User: The target is an ASCH domain-containing protein from Alphaproteobacteria: MDGSGNDWRSLESFAFGDSPDMADRLLGFVLSGAKTATCWSVRDGQQTEIGKRMVVNDGAGQPRAVIETVSLEQLRFNEVGWTFALAEGEGDECLEDWREGHRAYFTRNGGFAPDMMLWCERFRLVETLDAKTLGEGARR

My starting antibody Fv is: VH: QITLKESGPTLVKPTQTLTLTCTVSGFSSTPREFHWIRQPPGKALEWLGVIWFLGNTDYNAAFMSRLTITKDNSKNQVVLTMNNMDPVDTATYYCARWALLIGSFKYWGQGTLVTVSS VL: DIQMTQSPSSLSASVGDRVTITCKASQDIGNRLAWYQQKPGKAPKLLIYDATTRFTGVPDRFSGSGYGTDFTFTISSLQPEDIATYFCQQSYSGVSTFGQGTKLEIK

A model of the two together, with the target as the first chain:
């Protein structure tokens, strides 16, 4: 029998981004259905695998969502295309906006190189963990 | 590239309701949040509120009782409505967009000055 | 809310001078601070983000420094076109908050 009421409490948790404000905004895009992808540097290690579920926290550390990894691949930063950037759902207008933002992000998080290797994940939203989170997540 | 332009009345009498429209040019399928920010003459910028992608809103607590932000995706417009205007509400009103990973307002409209006087 | 206290409120300097403006945050914000330039009648333009990083196309004479609560914006050699008001803004948490601005004039 599934333990869906208790499963998320034992799952590994994380917050998107590198500040409380960014964590809130990125969570909001996940809850809206716009964000279904994420990436990080290969130097930080493989953080997930296909089928793994994780809890997404807000900027205050409160659990708000459960996501499941659907696909995972490695690409060089300069090989990421617009289809993946759109799936990240982060408000970029074009691929160059995605590149500018991620250059800024990686520069402040361990260094940037145009040919750096990235883990590129696609995921699905499995569950929201707070009845008011759907609207409040988009607020941030 | 996206552009933002504010339009609406430049003169409003005290107690009247202000309605400003931000017209967004440049189509994109990405999620978009829009902010309203104002600046009284010679004073600091004041954040008023945001409308998020799904249409929910957050407002500065100092203004929330008289602010409404709505949007019309078919017209690419974001609308600010501010009730019970007072001379202290005289300001240039901007619509703006946040650049997420840079962490700042990268995209601004040119602004529209609204004067509130008898 | 995180309060941003900027100083001085106004400043006069000659072309070629080094200009320094400070901004203090009411709590630790790491490096999550931006600096904007606003010319009269215009919207603000982003100059510096993450405390020290120049935005694309911003001249080398503009720089930023600081971490935590104390931040400095510097123009190394003031030019006539740098007449403007300069603002800091935190992006660490909560409602975005701005410093009150520094009006810069050429004497």
């Amino acid at each position: 029998m599934d333990g869906s009421g208790n499963d998320w409490r034992s799952l590994e948790s994380f917050a998107f981004g590198d500040s409380p404000d960014m964590a809130d905004r990125l969570l909001g895009f996940v809850l809206s259905g716009a964000k279904t992808a994420t990436c990080w540097s290969v130097r930080d290690g493989q953080q997930t695998e296909i089928g793994k579920r994780m809890v997404v926290n807000d900027g205050a550390g409160q659990p708000r969502a459960v996501i499941e990894t659907v696909s995972l691949e490695q690409l060089r930063f300069n090989e990421v295309g617009w289809t993946f950037a759109l799936a990240e759902g982060e408000g970029d207008e074009c691929l160059e906006d995605w590149r500018e933002g991620h250059r800024a992000y990686f520069t402040r998080n361990g260094g940037f190189a145009p040919d750096m290797m990235l883990w590129c994940e696609r995921f699905r939203l499995v569950e929201t963990l707070d009845a008011k989170t759907l609207g409040e997540g988009a607020r941030r | 590239q996206i552009t933002l332009k504010e339009s609406g009345p430049t003169l409003v009498k005290p107690t009247q309701t202000l309605t400003l429209t931000c017209t967004v040019s440049g189509f994109s399928s990405t999620p978009r949040e829009f902010h309203w920010i104002r600046q009284p003459p010679g004073k600091a910028l004041e954040w008023l509120g945001v409308i998020w992608f799904l249409g929910n809103t957050d407002y500065n607590a100092a203004f929330m009782s008289r602010l409404t932000i709505t949007k019309d995706n078919s017209k690419n417009q974001v609308v600010l409505t501010m009730n019970n205007m007072d001379p202290v509400d005289t300001a240039t009103y901007y619509c703006a967009r946040w650049a997420l990973l840079i962490g700042s307002f990268k995209y601004w409209g040119q602004g529209t000055l609204v004067t509130v006087s008898s | 809310d995180i309060q941003m206290t900027q100083s001085p409120s106004s400043l006069s300097a000659s072309v070629g001078d080094r200009v320094t403006i400070t901004c203090k945050a009411s709590q630790d914000i790491g490096n999550r601070l931006a600096w904007y330039q606003q010319k009269p009648g215009k919207a603000p333009k982003l100059l510096i983000y993450d405390a020290t990083t120049r935005f694309t196309g911003v001249p080398d004479r503009f720089s930023g420094s600081g971490y935590g609560t104390d931040f400095t914006f510097t123009i190394s050699s003031l030019q006539p076109e740098d007449i403007a008001t300069y603002f800091c803004q935190q992006s660490y948490s909560g409602v975005s908050t701005f410093g009150q601005g520094t009006k810069l004039e050429i004497k």

Expert: All structures and binding effects described here come from computational prediction, not from laboratory measurement.

User: Numbering each chain sequentially, the first step puts tyrosine in place of heavy Leu100, which touches target Arg25, Leu26 and Glu90. Which binds more tightly, the variant or the starting design?

Expert: The starting design is predicted to, so it remains the current lead. Tyrosine adds target Phe29 and hydrogen bonds to Glu90, but heavy Leu101 loses target Tyr105. The larger ring may disturb its neighbour's fit.

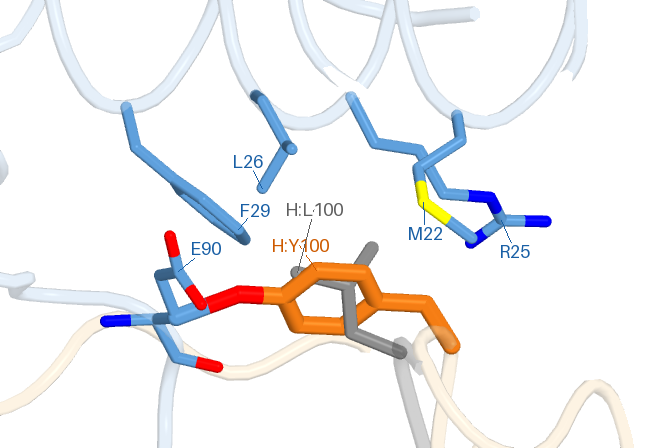
Tyrosine (orange) in place of heavy Leu100 (gray), with target residues including Arg25, Phe29 and Glu90 in blue. These views use one predicted model apiece and draw its polar contacts as dashes; the text follows the consensus of the predictions, so the two can differ.

User: Heavy Pro31 rests against target Ala34 and Gly89. Should asparagine in its place be avoided?

Expert: Not necessarily; the prediction is about neutral, and proline stays. Asparagine keeps only Ala34, while heavy Phe53 picks up target Gly28, perhaps an even trade.

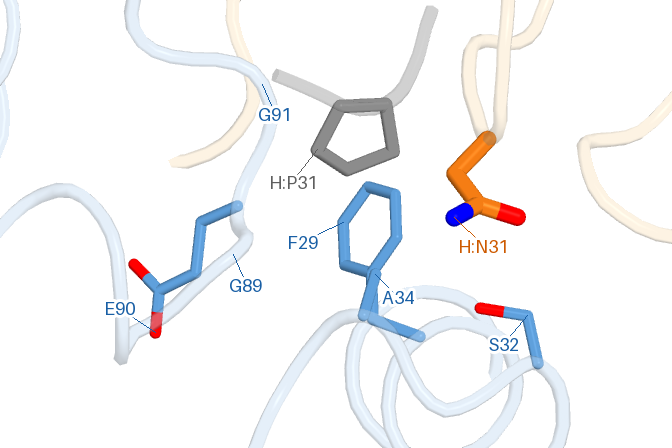
Asparagine in place of heavy Pro31, near target Ser32, Ala34 and Gly89.

User: Heavy Phe53 only grazes target Ser32. Is valine in its place favourable or unfavourable?

Expert: Favourable in the prediction, and this becomes the current lead. Valine settles against target Gly28 and Phe29, and heavy Leu54 reaches target Leu31. A compact side chain probably fits this helix better, although heavy Pro31 loses target Gly89 and light Tyr92 loses its backbone hydrogen bond to target Asp21.

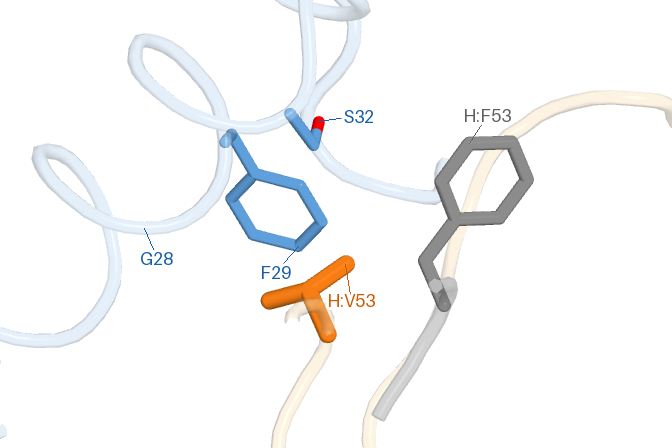
Valine in place of heavy Phe53, beside target Gly28, Phe29 and Ser32.

User: Next come tyrosine in place of heavy Val53, which contacts target Gly28 and Phe29, and tryptophan in place of heavy Leu54, which contacts target Leu31 and Ser32. Would ordering this give me a better binder?

Expert: No, expect an equivalent one, so the current lead stands. Both rings meet target Phe29 and Ser32, with tyrosine also on Ala34 and tryptophan on Gly28. Heavy Thr30 gains target Trp82 and Asp92, but heavy Arg32 and Leu100 give up contacts, which may cancel the gains.

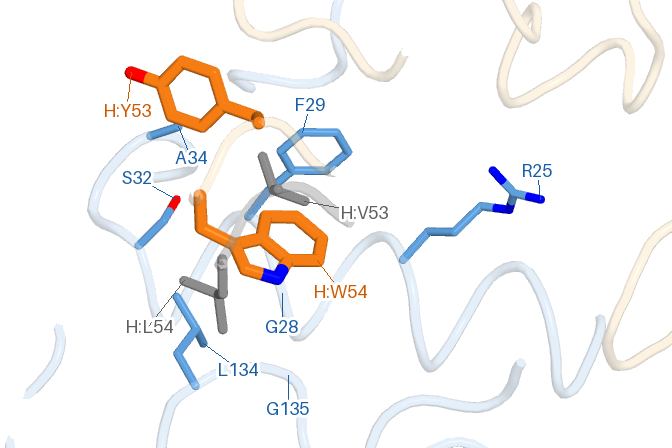
Tyrosine and tryptophan in place of heavy Val53 and Leu54, with target Gly28, Phe29, Ser32 and Ala34.

User: Take glutamine in place of heavy Leu54, which lies against target Leu31 and Ser32. Does this variant or the current lead bind more tightly?

Expert: The current lead, by prediction. Glutamine touches the same residues, so contacts alone don't explain the drop. This patch may prefer a nonpolar partner.

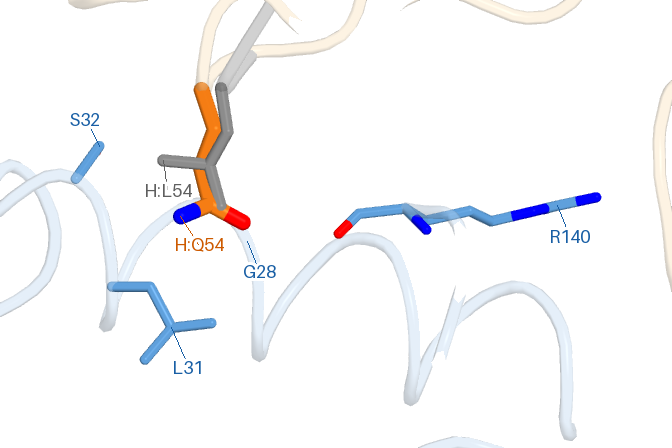
Glutamine in place of heavy Leu54, near target Gly28, Leu31 and Ser32.

User: Heavy Leu101 sits among target Met22, Gly101, His102 and Tyr105, with a backbone hydrogen bond to Arg108. Should I avoid arginine in its place?

Expert: Not necessarily; modelled binding is about the same, and leucine stays. Arginine loses Met22, keeps the rest and forms a salt bridge with target Glu90. Repulsion from nearby target Lys35 may offset that attraction.

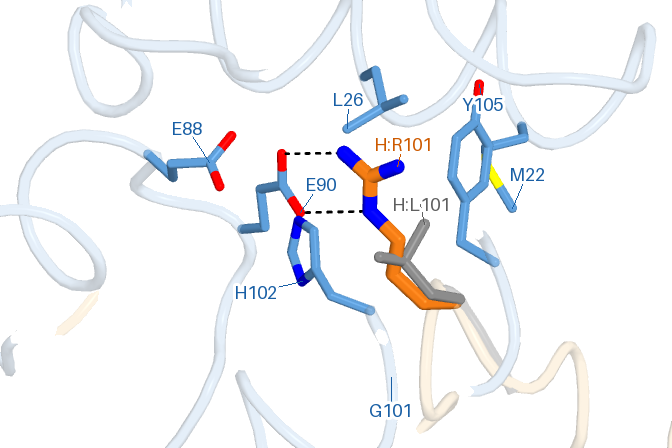
Arginine in place of heavy Leu101, among target Met22, Glu90, His102 and Tyr105.

User: State whether lysine in place of heavy Val53, the partner of target Gly28 and Phe29, is favourable or unfavourable.

Expert: Unfavourable, as computed, so valine is kept. Lysine retains Phe29 and hydrogen bonds to the target Gly89 backbone, but leaves Gly28. Heavy Pro31, Trp52 and Leu54 also lose contacts, suggesting that the long, charged chain unsettles the surrounding packing.

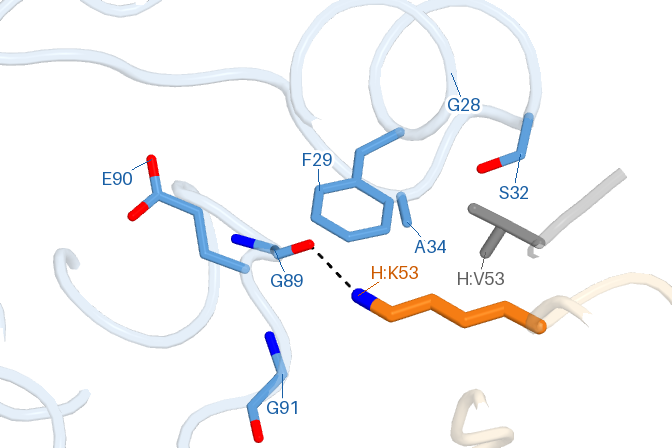
Lysine in place of heavy Val53, with target Gly28, Phe29 and Gly89.

User: Heavy Trp98 leans on target Arg25. Would ordering aspartate in its place give me a better binder than I have now?

Expert: Yes, it is predicted to be better, and it becomes the current lead. Aspartate forms a salt bridge with Arg25, and pairing that charge probably does more than covering it with a ring. Elsewhere, heavy Glu33, Leu54 and Tyr107 gain contacts while heavy Arg32 and Leu100 lose some.

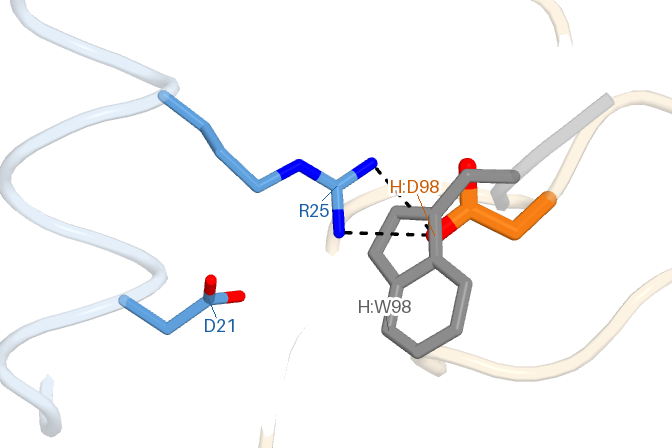
Aspartate in place of heavy Trp98, near target Asp21 and Arg25.

User: This step puts glycine in place of heavy Pro31, which touches target Ala34, and tryptophan in place of light Asp50, which has a salt bridge with target Arg108. Which binds more tightly, this or the current lead?

Expert: The current lead, by a wide predicted margin. Glycine hardly reaches the target, and tryptophan lies against target Ala104 and Arg108 without pairing the charge. The lost salt bridge is a plausible cause, as is a looser heavy-chain loop, but the replacements cannot be judged separately.

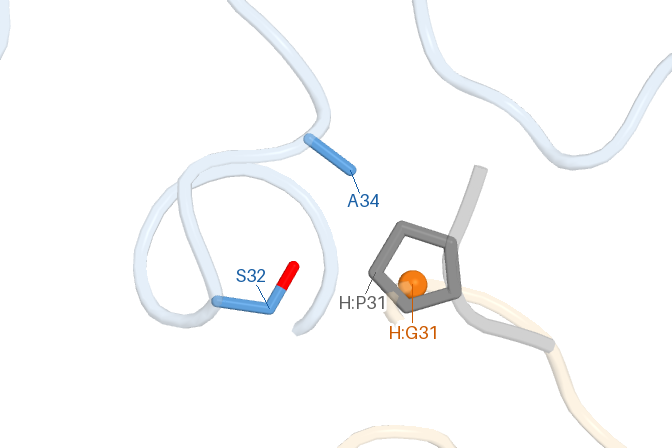
Glycine in place of heavy Pro31, beside target Ser32 and Ala34.

User: Heavy Asn56 just brushes target Arg140. Should glutamine in its place be avoided?

Expert: Yes, predicted binding drops, so asparagine stays. Glutamine reaches target Arg139 and hydrogen bonds to its backbone, a gain that leaves the decline unexplained.

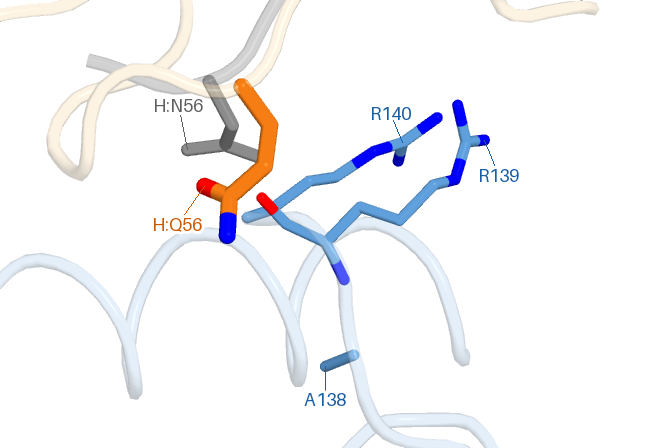
Glutamine in place of heavy Asn56, near target Ala138, Arg139 and Arg140.

User: Heavy Pro31 now touches only target Ala34. In the current lead, is asparagine in its place favourable or unfavourable?

Expert: Favourable in this prediction, and it is carried forward. Asparagine keeps Ala34 and hydrogen bonds to target Ser32, while heavy Phe27 and Arg32 gain target Glu93 and Gly91, respectively. That bond was absent when this replacement looked neutral, so the intervening changes may have positioned the loop to make it.

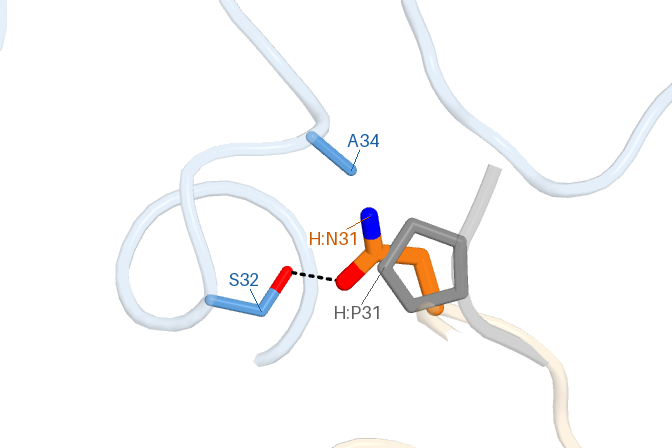
Asparagine in place of heavy Pro31, with target Ser32 and Ala34.

User: In the current lead's model, heavy Leu100 lies against target Asp97 and Glu100. Would ordering tyrosine in its place now give me a better binder?

Expert: No, a worse one is predicted, and leucine stays. Tyrosine instead meets target Leu26 and Glu90, hydrogen bonding to the latter. As before, that bond apparently fails to repay the cost of fitting the ring.

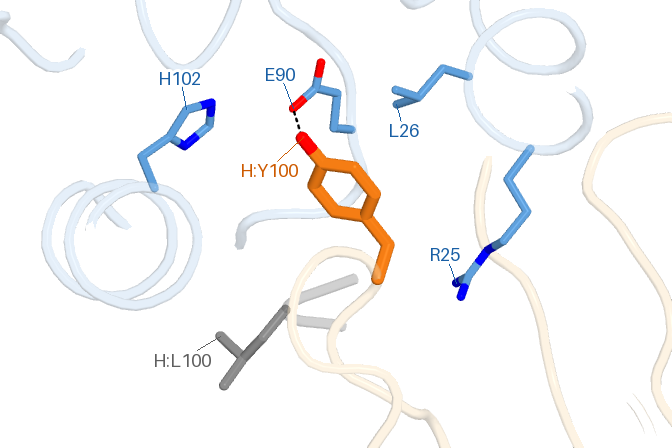
Tyrosine in place of heavy Leu100, with the previous binder overlaid on the new pose, near target Arg25, Leu26 and Glu90.

User: Consider proline in place of heavy Asn31, which contacts target Ser32 and Ala34, with aspartate in place of heavy Trp52, which rests on target Arg25. Does this or the current lead bind more tightly?

Expert: The current lead; the variant is computed to be far worse. Proline keeps Ala34 but loses the Ser32 hydrogen bond, and aspartate finds no stable partner. The proline undoes an earlier gain, and losing the ring on Arg25 probably adds to the damage, though its share is unknown.

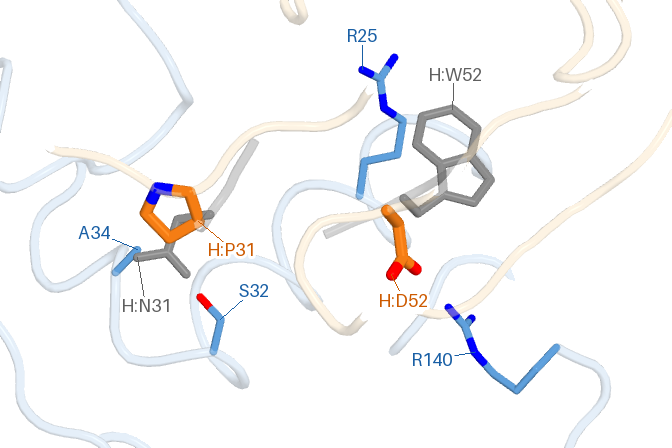
Proline and aspartate in place of heavy Asn31 and Trp52, with target Arg25, Ser32 and Ala34.

User: Heavy Ala99 only skims target Glu90, Gly91, Asp92 and Asp97, and heavy Gly103 has no consistent contact. Should I avoid isoleucine in place of Ala99 together with lysine in place of Gly103?

Expert: No, the pair boosts predicted binding and is kept. Isoleucine presses against target Asp97, and lysine forms a salt bridge with target Asp21. Light Tyr49 also gains a hydrogen bond to target Arg103. Both replacements seem to put underused positions to work, but neither can be credited alone.

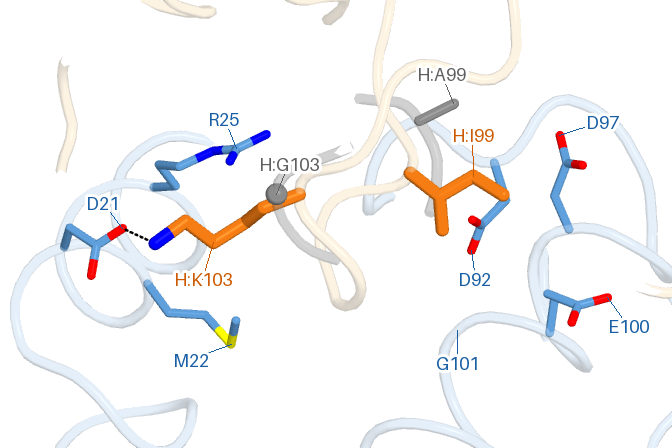
Isoleucine and lysine in place of heavy Ala99 and Gly103, near target Asp21 and Asp97.

User: Which design is best overall?

Expert: This last one, predicted to bind far better than the start, with a confidently modelled interface. It carries heavy Asn31, Val53, Asp98, Ile99 and Lys103: VH: QITLKESGPTLVKPTQTLTLTCTVSGFSSTNREFHWIRQPPGKALEWLGVIWVLGNTDYNAAFMSRLTITKDNSKNQVVLTMNNMDPVDTATYYCARDILLIKSFKYWGQGTLVTVSS VL: DIQMTQSPSSLSASVGDRVTITCKASQDIGNRLAWYQQKPGKAPKLLIYDATTRFTGVPDRFSGSGYGTDFTFTISSLQPEDIATYFCQQSYSGVSTFGQGTKLEIK

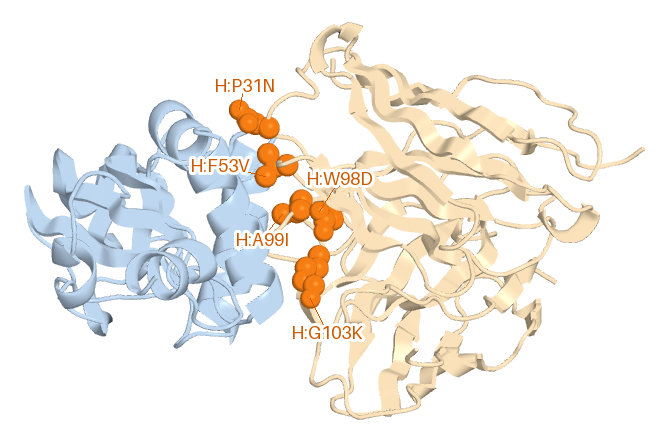
The final complex, with the target pale blue, the binder pale orange and the changed side chains as orange spheres.

User: What does this target want from a binder?

Expert: The predictions favour matched charges around a nonpolar centre. Acidic heavy Glu33 and Asp98 pair with target Arg25, and light Asp50 with target Arg108. Basic heavy Arg32 and Arg97 meet target Glu93, while heavy Lys103 and Lys106 meet target Asp21 and Asp97, respectively.

For packing, they favour aliphatic side chains at heavy 99 to 102 against the target's helices, with compact Val53 and nonpolar Leu54 on the heavy chain covering the target stretch from Gly28 to Ser32. A pair of aromatics at 53 and 54 is tolerated without gain. Heavy 31 benefits from asparagine when it can bond to target Ser32.

They argue against tyrosine at heavy 100, lysine at heavy 53 and glutamine at heavy 54 or 56. Light Asp50 and heavy Trp52 look worth keeping, though that evidence comes from paired replacements. An added hydrogen bond alone is no assurance of better predicted binding.